# Editing a nanobody against a sigma-70 region 2 protein

The target is an RNA polymerase sigma-70 region 2 domain-containing protein from Flavobacterium, possibly just one domain of it: MYFFSENNEQFVKSFSGLSEILVKLKKGDASAYKILFDQYYDILCVYSVRYCDSYDMAQDIVQDIFVDFWNEKRYLKIEDSLGAYLHRAVRNNSVVEM

The binder is a nanobody that starts as: QVQLQESGGGLVQAGGSLRLSCVASGRNISDDLMVWFRQAPGKERKFVAAIDGSETLYAESVKGRFTISRDNAKNTVHLQMNSLKPEDTAVYYCHSWDDEEGQWYWGKGTQVTVSS

Predicted complex (target, then binder):
């Protein structure tokens, strides 16, 4: 819901957390999908490069993951961590996308 | 408990240099993918540089100016920032991912301000 970004709260994340985003997605809040993309797209691309060795390919892979995630409403079936889901999706698709 | 602590930020004139450090505690980061991100006021957090073993990756906007490196003996990652520009002004965050625990770790950030 909220961020702490200054003073003693500077150890708290400065952008929306994945658990907060997942809760909003499950409630049908489409703006949470945009927030997820805007805040996490780049980091997932970096993770993808770890497996596929191509930043151009990583961008395509991650874009496809987000499209599938939204179109198939994958967030409705996530019982554990959205972060673990996204990392697993990136790894699986980066190894297979040859 | 894992903690990432950034340091080395500050105010510098355009064309100047700064060296950022990210010291980890509670976890050995020598095998981790370590990443620097930055966030300018009112904008989204953006990738800057990453190091994975000996391999490095840079955002196009910083290639040739920034160098990421790792000192495993001190459990530390560095970002050497040369030829700084006002558009490099941001809070710089250190990030790691723990594959074994499936956990994302972020530092608190360090402010870099480049004056024209």

Numbering runs sequentially along each chain, not by an antibody scheme. All structures and binding effects here are computed rather than measured, and may be mistaken.

The site is mostly helical. Target I43, V46 and Y47 form a largely hydrophobic middle, with F15, L18, Y40 and H87 nearby and charged residues such as R50, D53 and R88 around it. The nanobody meets this surface with its framework and all three binding loops, CDR1 to CDR3.

## 1. W97→V

The CDR3 edit W97→V leaves the modelled interaction about the same and is not kept. Tryptophan lies against target Y47 and H87 and hydrogen-bonds to H87. Valine retains only a touch on H87, so the large ring appears dispensable.

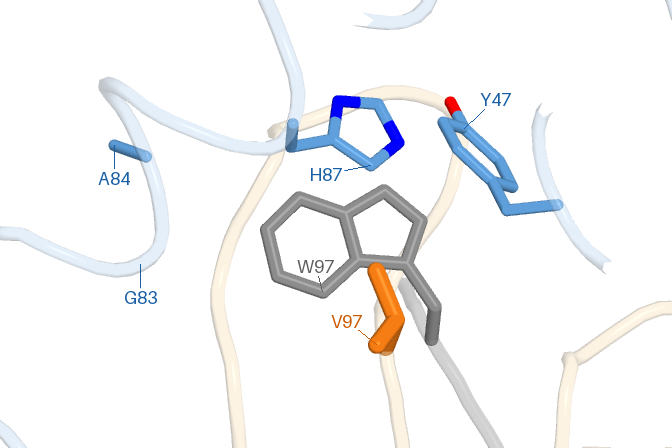
W97→V, with the old side chain gray, the new one orange, and target Y47, G83, A84 and H87 blue. Dashes in these pictures mark polar contacts in a single prediction; the text counts only contacts that most of the models share.

## 2. D32→M

In CDR1, D32→M has a neutral predicted effect, and the starting design remains the running best. Aspartate only grazes target R50 and methionine finds no lasting partner, which suggests little is at stake here.

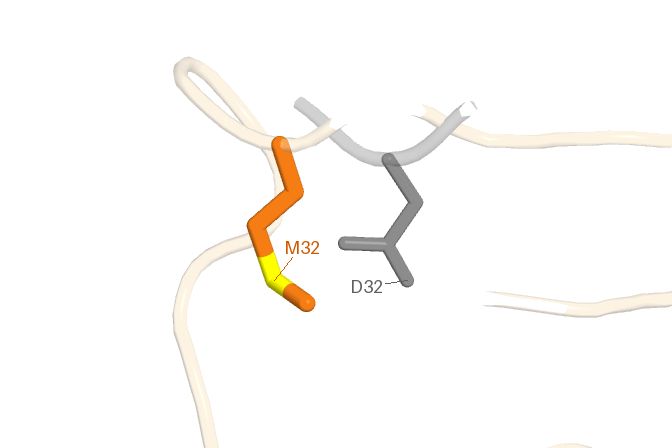
D32→M, with no target residue near enough to draw.

## 3. V35→K

V35→K is strongly disfavored by the calculation and is dropped. This CDR1 valine sits at the edge of target V46. The lysine variant yields no reliable placement, so its contacts are unknown, but burying a charge beside a hydrophobic patch is a plausible cost.

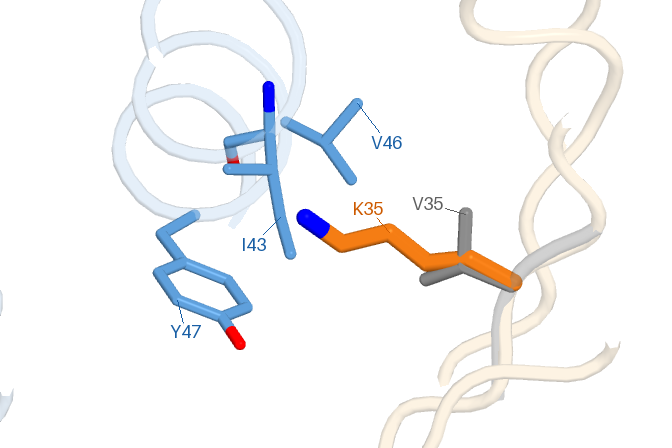
V35→K laid onto the earlier pose, with target I43, V46 and Y47.

## 4. L33→Y

L33→Y ties with the running best in silico and is set aside. Both side chains reach from CDR1 to target V46, Y47 and R50. Tyrosine adds a hydrogen bond to the V46 backbone, perhaps offset as binder H95 leaves target I43.

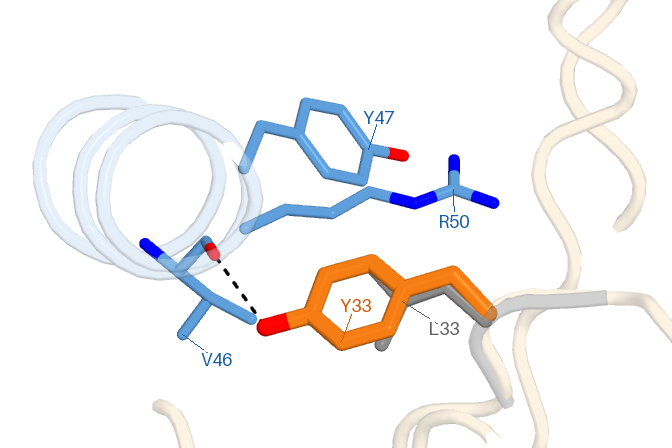
L33→Y, the old binder laid onto the new pose, with target V46, Y47 and R50.

## 5. E55→R

With E55→R in CDR2, the modelled interaction gets stronger, giving a new running best. Glutamate holds a negative charge near target D53, whereas arginine rests against D53 and forms a salt bridge. Turning repulsion into attraction probably outweighs the contacts lost as the nanobody shifts.

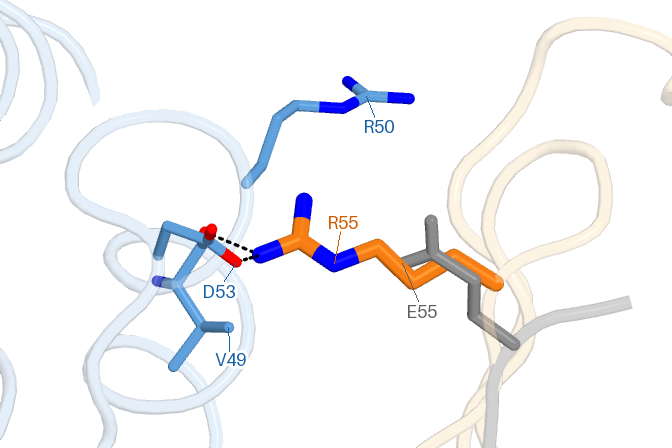
E55→R beside target V49, R50 and D53.

## 6. W97→L

W97→L brings no clear predicted change, so tryptophan stays. Leucine keeps contact with target Y47 and H87 but gives up G83 and A84. As in round 1, a smaller hydrophobic side chain seems sufficient.

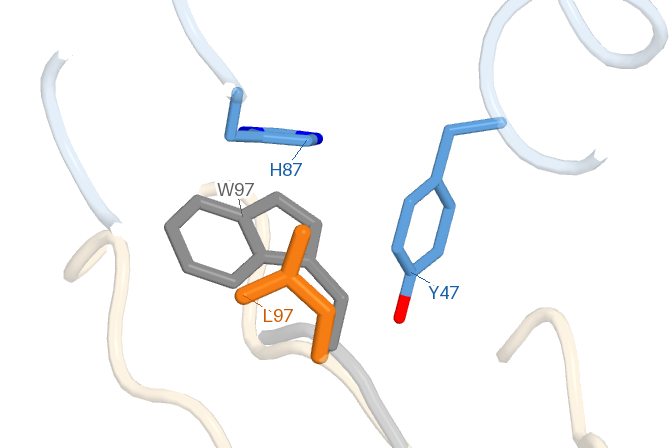
W97→L, the old binder laid onto the new pose, with target Y47 and H87.

## 7. R55→S

R55→S is a predicted loss, and arginine is retained. Serine makes no stable target contact, and the salt bridge to target D53 disappears. Arginine therefore seems to contribute something beyond removing the original negative charge.

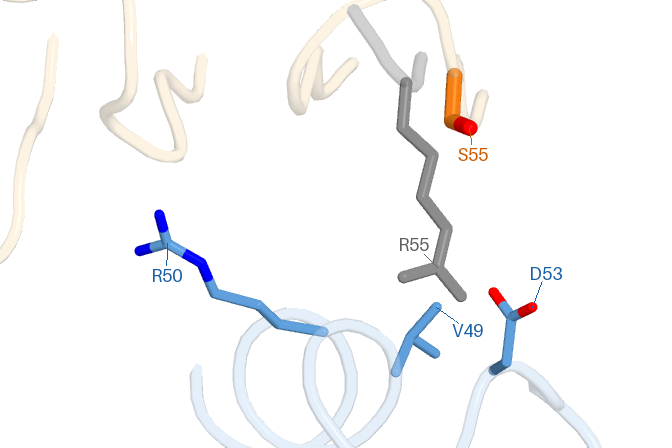
R55→S beside target V49, R50 and D53.

## 8. D52→F

The CDR2 edit D52→F underperforms in silico and is discarded. Phenylalanine can lie along target R50 but cannot replace aspartate's salt bridge to it, a likely cause of the decline. The backbone of binder D31 also loses its hydrogen bond to R50.

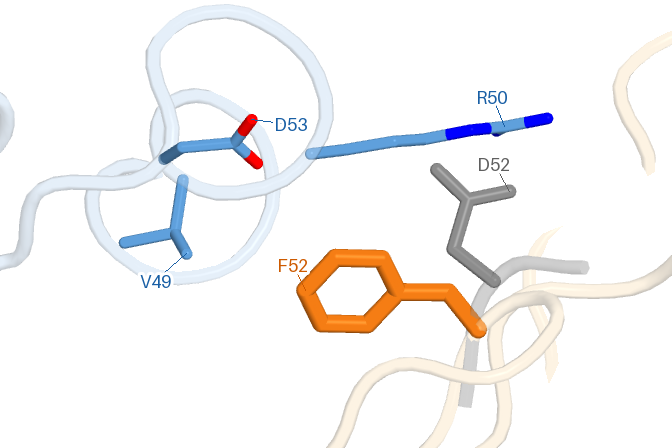
D52→F near target V49, R50 and D53.

## 9. D99→Y

For D99→Y in CDR3, the predicted effect is negative, and the running best stands. Aspartate hydrogen-bonds to target Y47 and forms a salt bridge with target R50. Tyrosine touches both and hydrogen-bonds to R50, but a neutral ring may be a poorer partner for that charge.

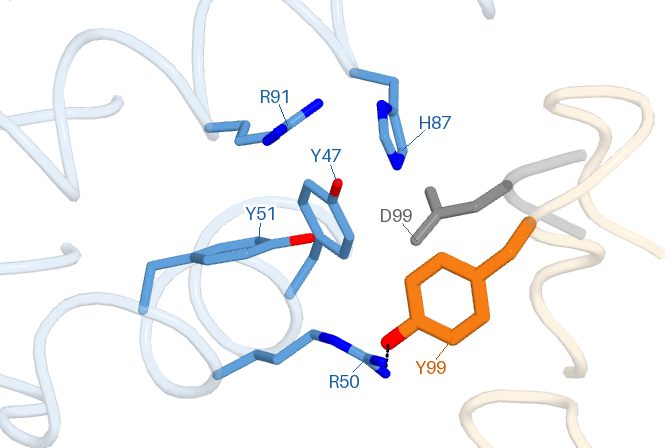
D99→Y among target Y47, R50, Y51, H87 and R91.

## 10. W104→Y

W104→Y is favored by the calculation and joins R55 in the running best. Tyrosine preserves this CDR3 position's contacts with target L18, Y40 and H87, including the hydrogen bond to H87, and also reaches I43. The smaller ring may seat more easily, although binder D99 loses its hydrogen bond and salt bridge in the shift.

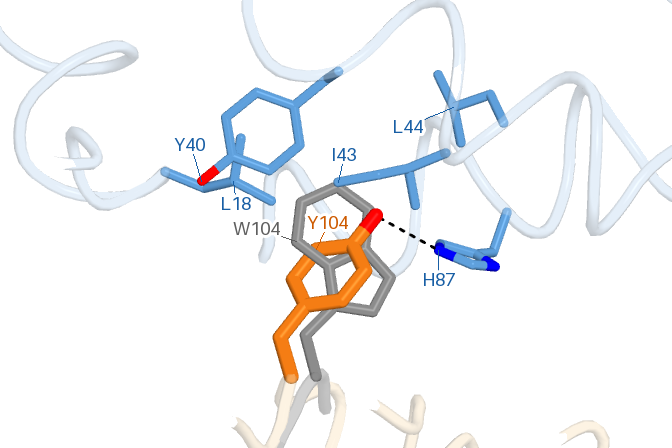
W104→Y among target L18, Y40, I43, L44 and H87.

## 11. D52→G + R55→L + H95→F

Under D52→G + R55→L + H95→F, the modelled interaction gets much weaker, and none of the edits is kept. Glycine and leucine remove the CDR2 salt bridges to target R50 and D53, though leucine leans on V49 and R50. In CDR3, phenylalanine trades a hydrogen bond to target Y47 for contact with I43. Lost polar pairing is a reasonable explanation, but no single edit can be blamed.

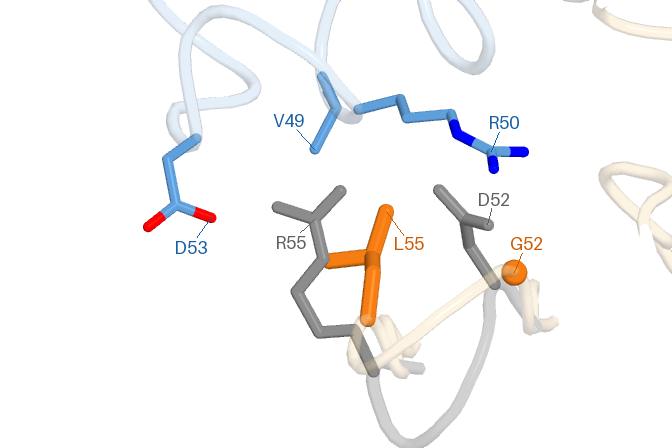
R55→L and D52→G with target V49, R50 and D53.

## 12. D52→W + H95→F + W97→T

D52→W + H95→F + W97→T comes out level in the calculation and is not adopted. Binder W52 covers target R50 without a salt bridge, F95 again swaps target Y47 for I43, and T97 touches only target H87. Meanwhile, framework R45 gains a salt bridge to target D42 and a hydrogen bond to the backbone of target Q39, which may compensate.

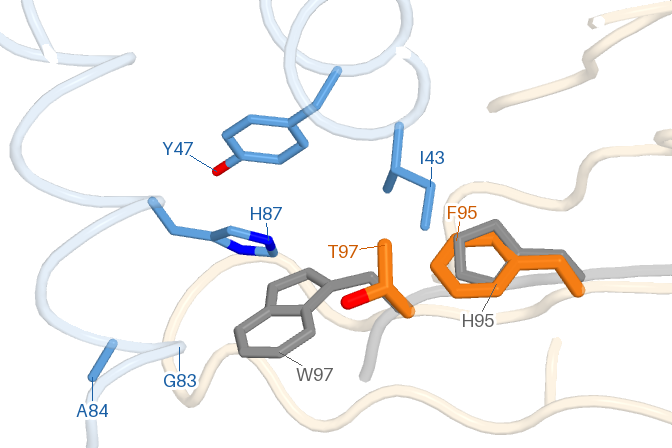
W97→T and H95→F with target I43, Y47, G83, A84 and H87.

## 13. D32→G + M34→V + G102→E

Together, D32→G + M34→V + G102→E give a predicted gain, and all are carried forward. Neither new CDR1 residue holds a target contact. In CDR3, a glycine that brushes target S81 becomes a glutamate paired with target R88. That salt bridge is an appealing explanation, but it is not tested alone. The pose also moves, breaking the bridge from binder R55 to target D53.

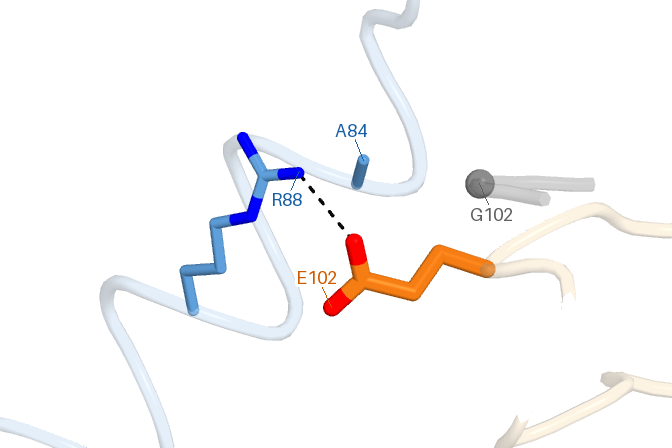
G102→E beside target A84 and R88.

## 14. R55→K + L57→I + E102→G

A large predicted loss follows R55→K + L57→I + E102→G, leaving the running best unchanged. Lysine pairs with target D53, whereas arginine had settled near the like charge of target R50. Isoleucine meets target V49 in place of D42, V46 and Y55, and glycine gives up the bridge to target R88. The causes cannot be separated, but a bridge to D53 evidently does not rescue the combination.

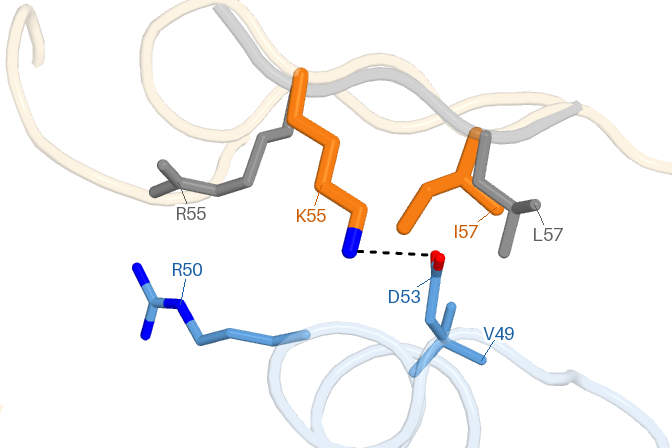
R55→K and L57→I, the old binder laid onto the new pose, with target V49, R50 and D53.

## 15. L33→M

L33→M underperforms by a wide margin in silico, so leucine stays. Leucine sits against target I43 and Y47, while methionine meets V46, Y47 and R50 in a shifted pose. Tyrosine touches those same residues without penalty in round 4, so the contacts do not explain this result.

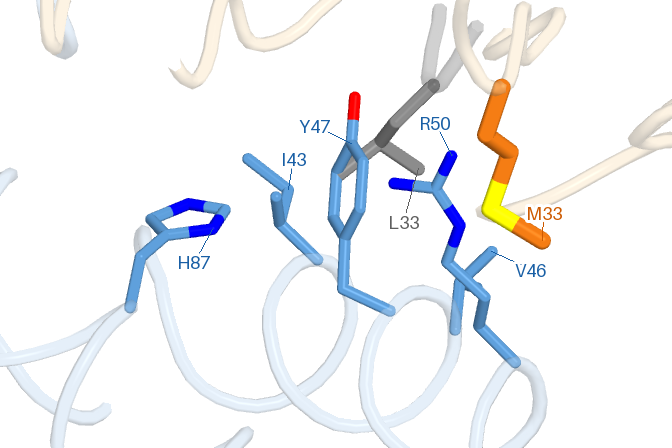
L33→M among target I43, V46, Y47, R50 and H87.

## 16. Y104→M

The predicted effect of Y104→M is positive, and it enters the running best. Methionine keeps target L18 and Y40 and picks up Y47, while leaving H87 and its hydrogen bond behind. A flexible hydrophobic chain may fit this patch better than either ring does.

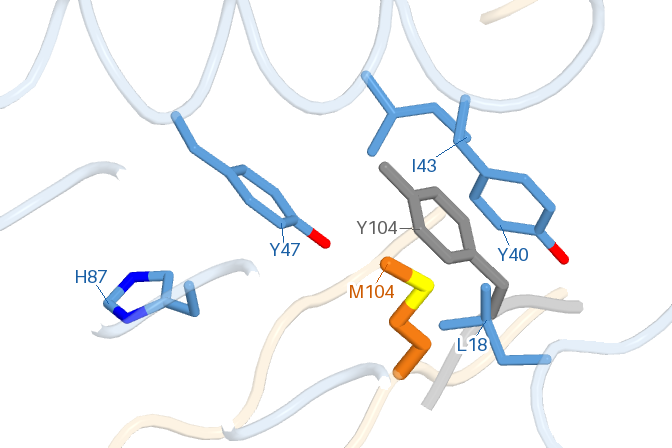
Y104→M among target L18, Y40, I43, Y47 and H87.

## 17. L57→S

L57→S weakens the modelled interaction and is not kept. The CDR2 leucine rests on target V49, while serine has no consistent partner. The loss of that hydrophobic contact is the likely cost.

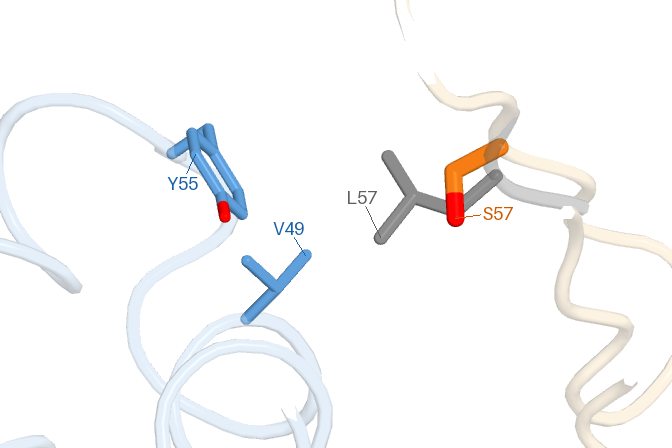
L57→S near target V49 and Y55.

## What this target wants from a binder

The overall best is the design from round 16: QVQLQESGGGLVQAGGSLRLSCVASGRNISDGLVVWFRQAPGKERKFVAAIDGSRTLYAESVKGRFTISRDNAKNTVHLQMNSLKPEDTAVYYCHSWDDEEEQMYWGKGTQVTVSS

It carries D32→G + M34→V + E55→R + G102→E + W104→M, far outperforms the starting nanobody in silico, and has a confidently predicted interface.

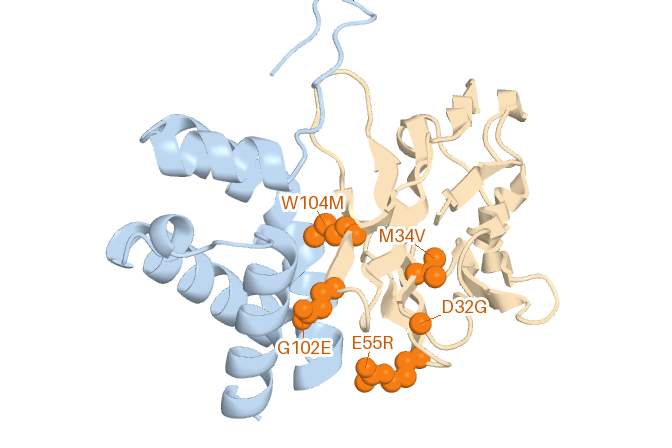
The final complex, with the target pale blue, the binder pale orange, and side chains that differ from the start as orange spheres.

The predictions favor hydrophobic cover across the middle of the site. Framework F37, F47 and W106, never edited here, collectively cover target F15, I43 and V46. Binder L33 meets target Y47 and R50, and binder L57 meets target V49. At binder position 104, facing target L18 and Y40, methionine is favored over tyrosine, and tyrosine over tryptophan. Position 97 is more forgiving, accepting valine or leucine.

Around that middle, the predictions favor complementary charge: binder D52 and D99 toward target R50, binder R55 toward target D53, and binder E102 toward target R88. Support for E102 comes only from combined edits, and individual bridges come and go as the pose moves.

The calculations argue against lysine at binder position 35, methionine at 33, serine at 55 or 57, and glutamate facing target D53. They also disfavor replacing either aspartate near target R50 with an aromatic ring as a lone edit.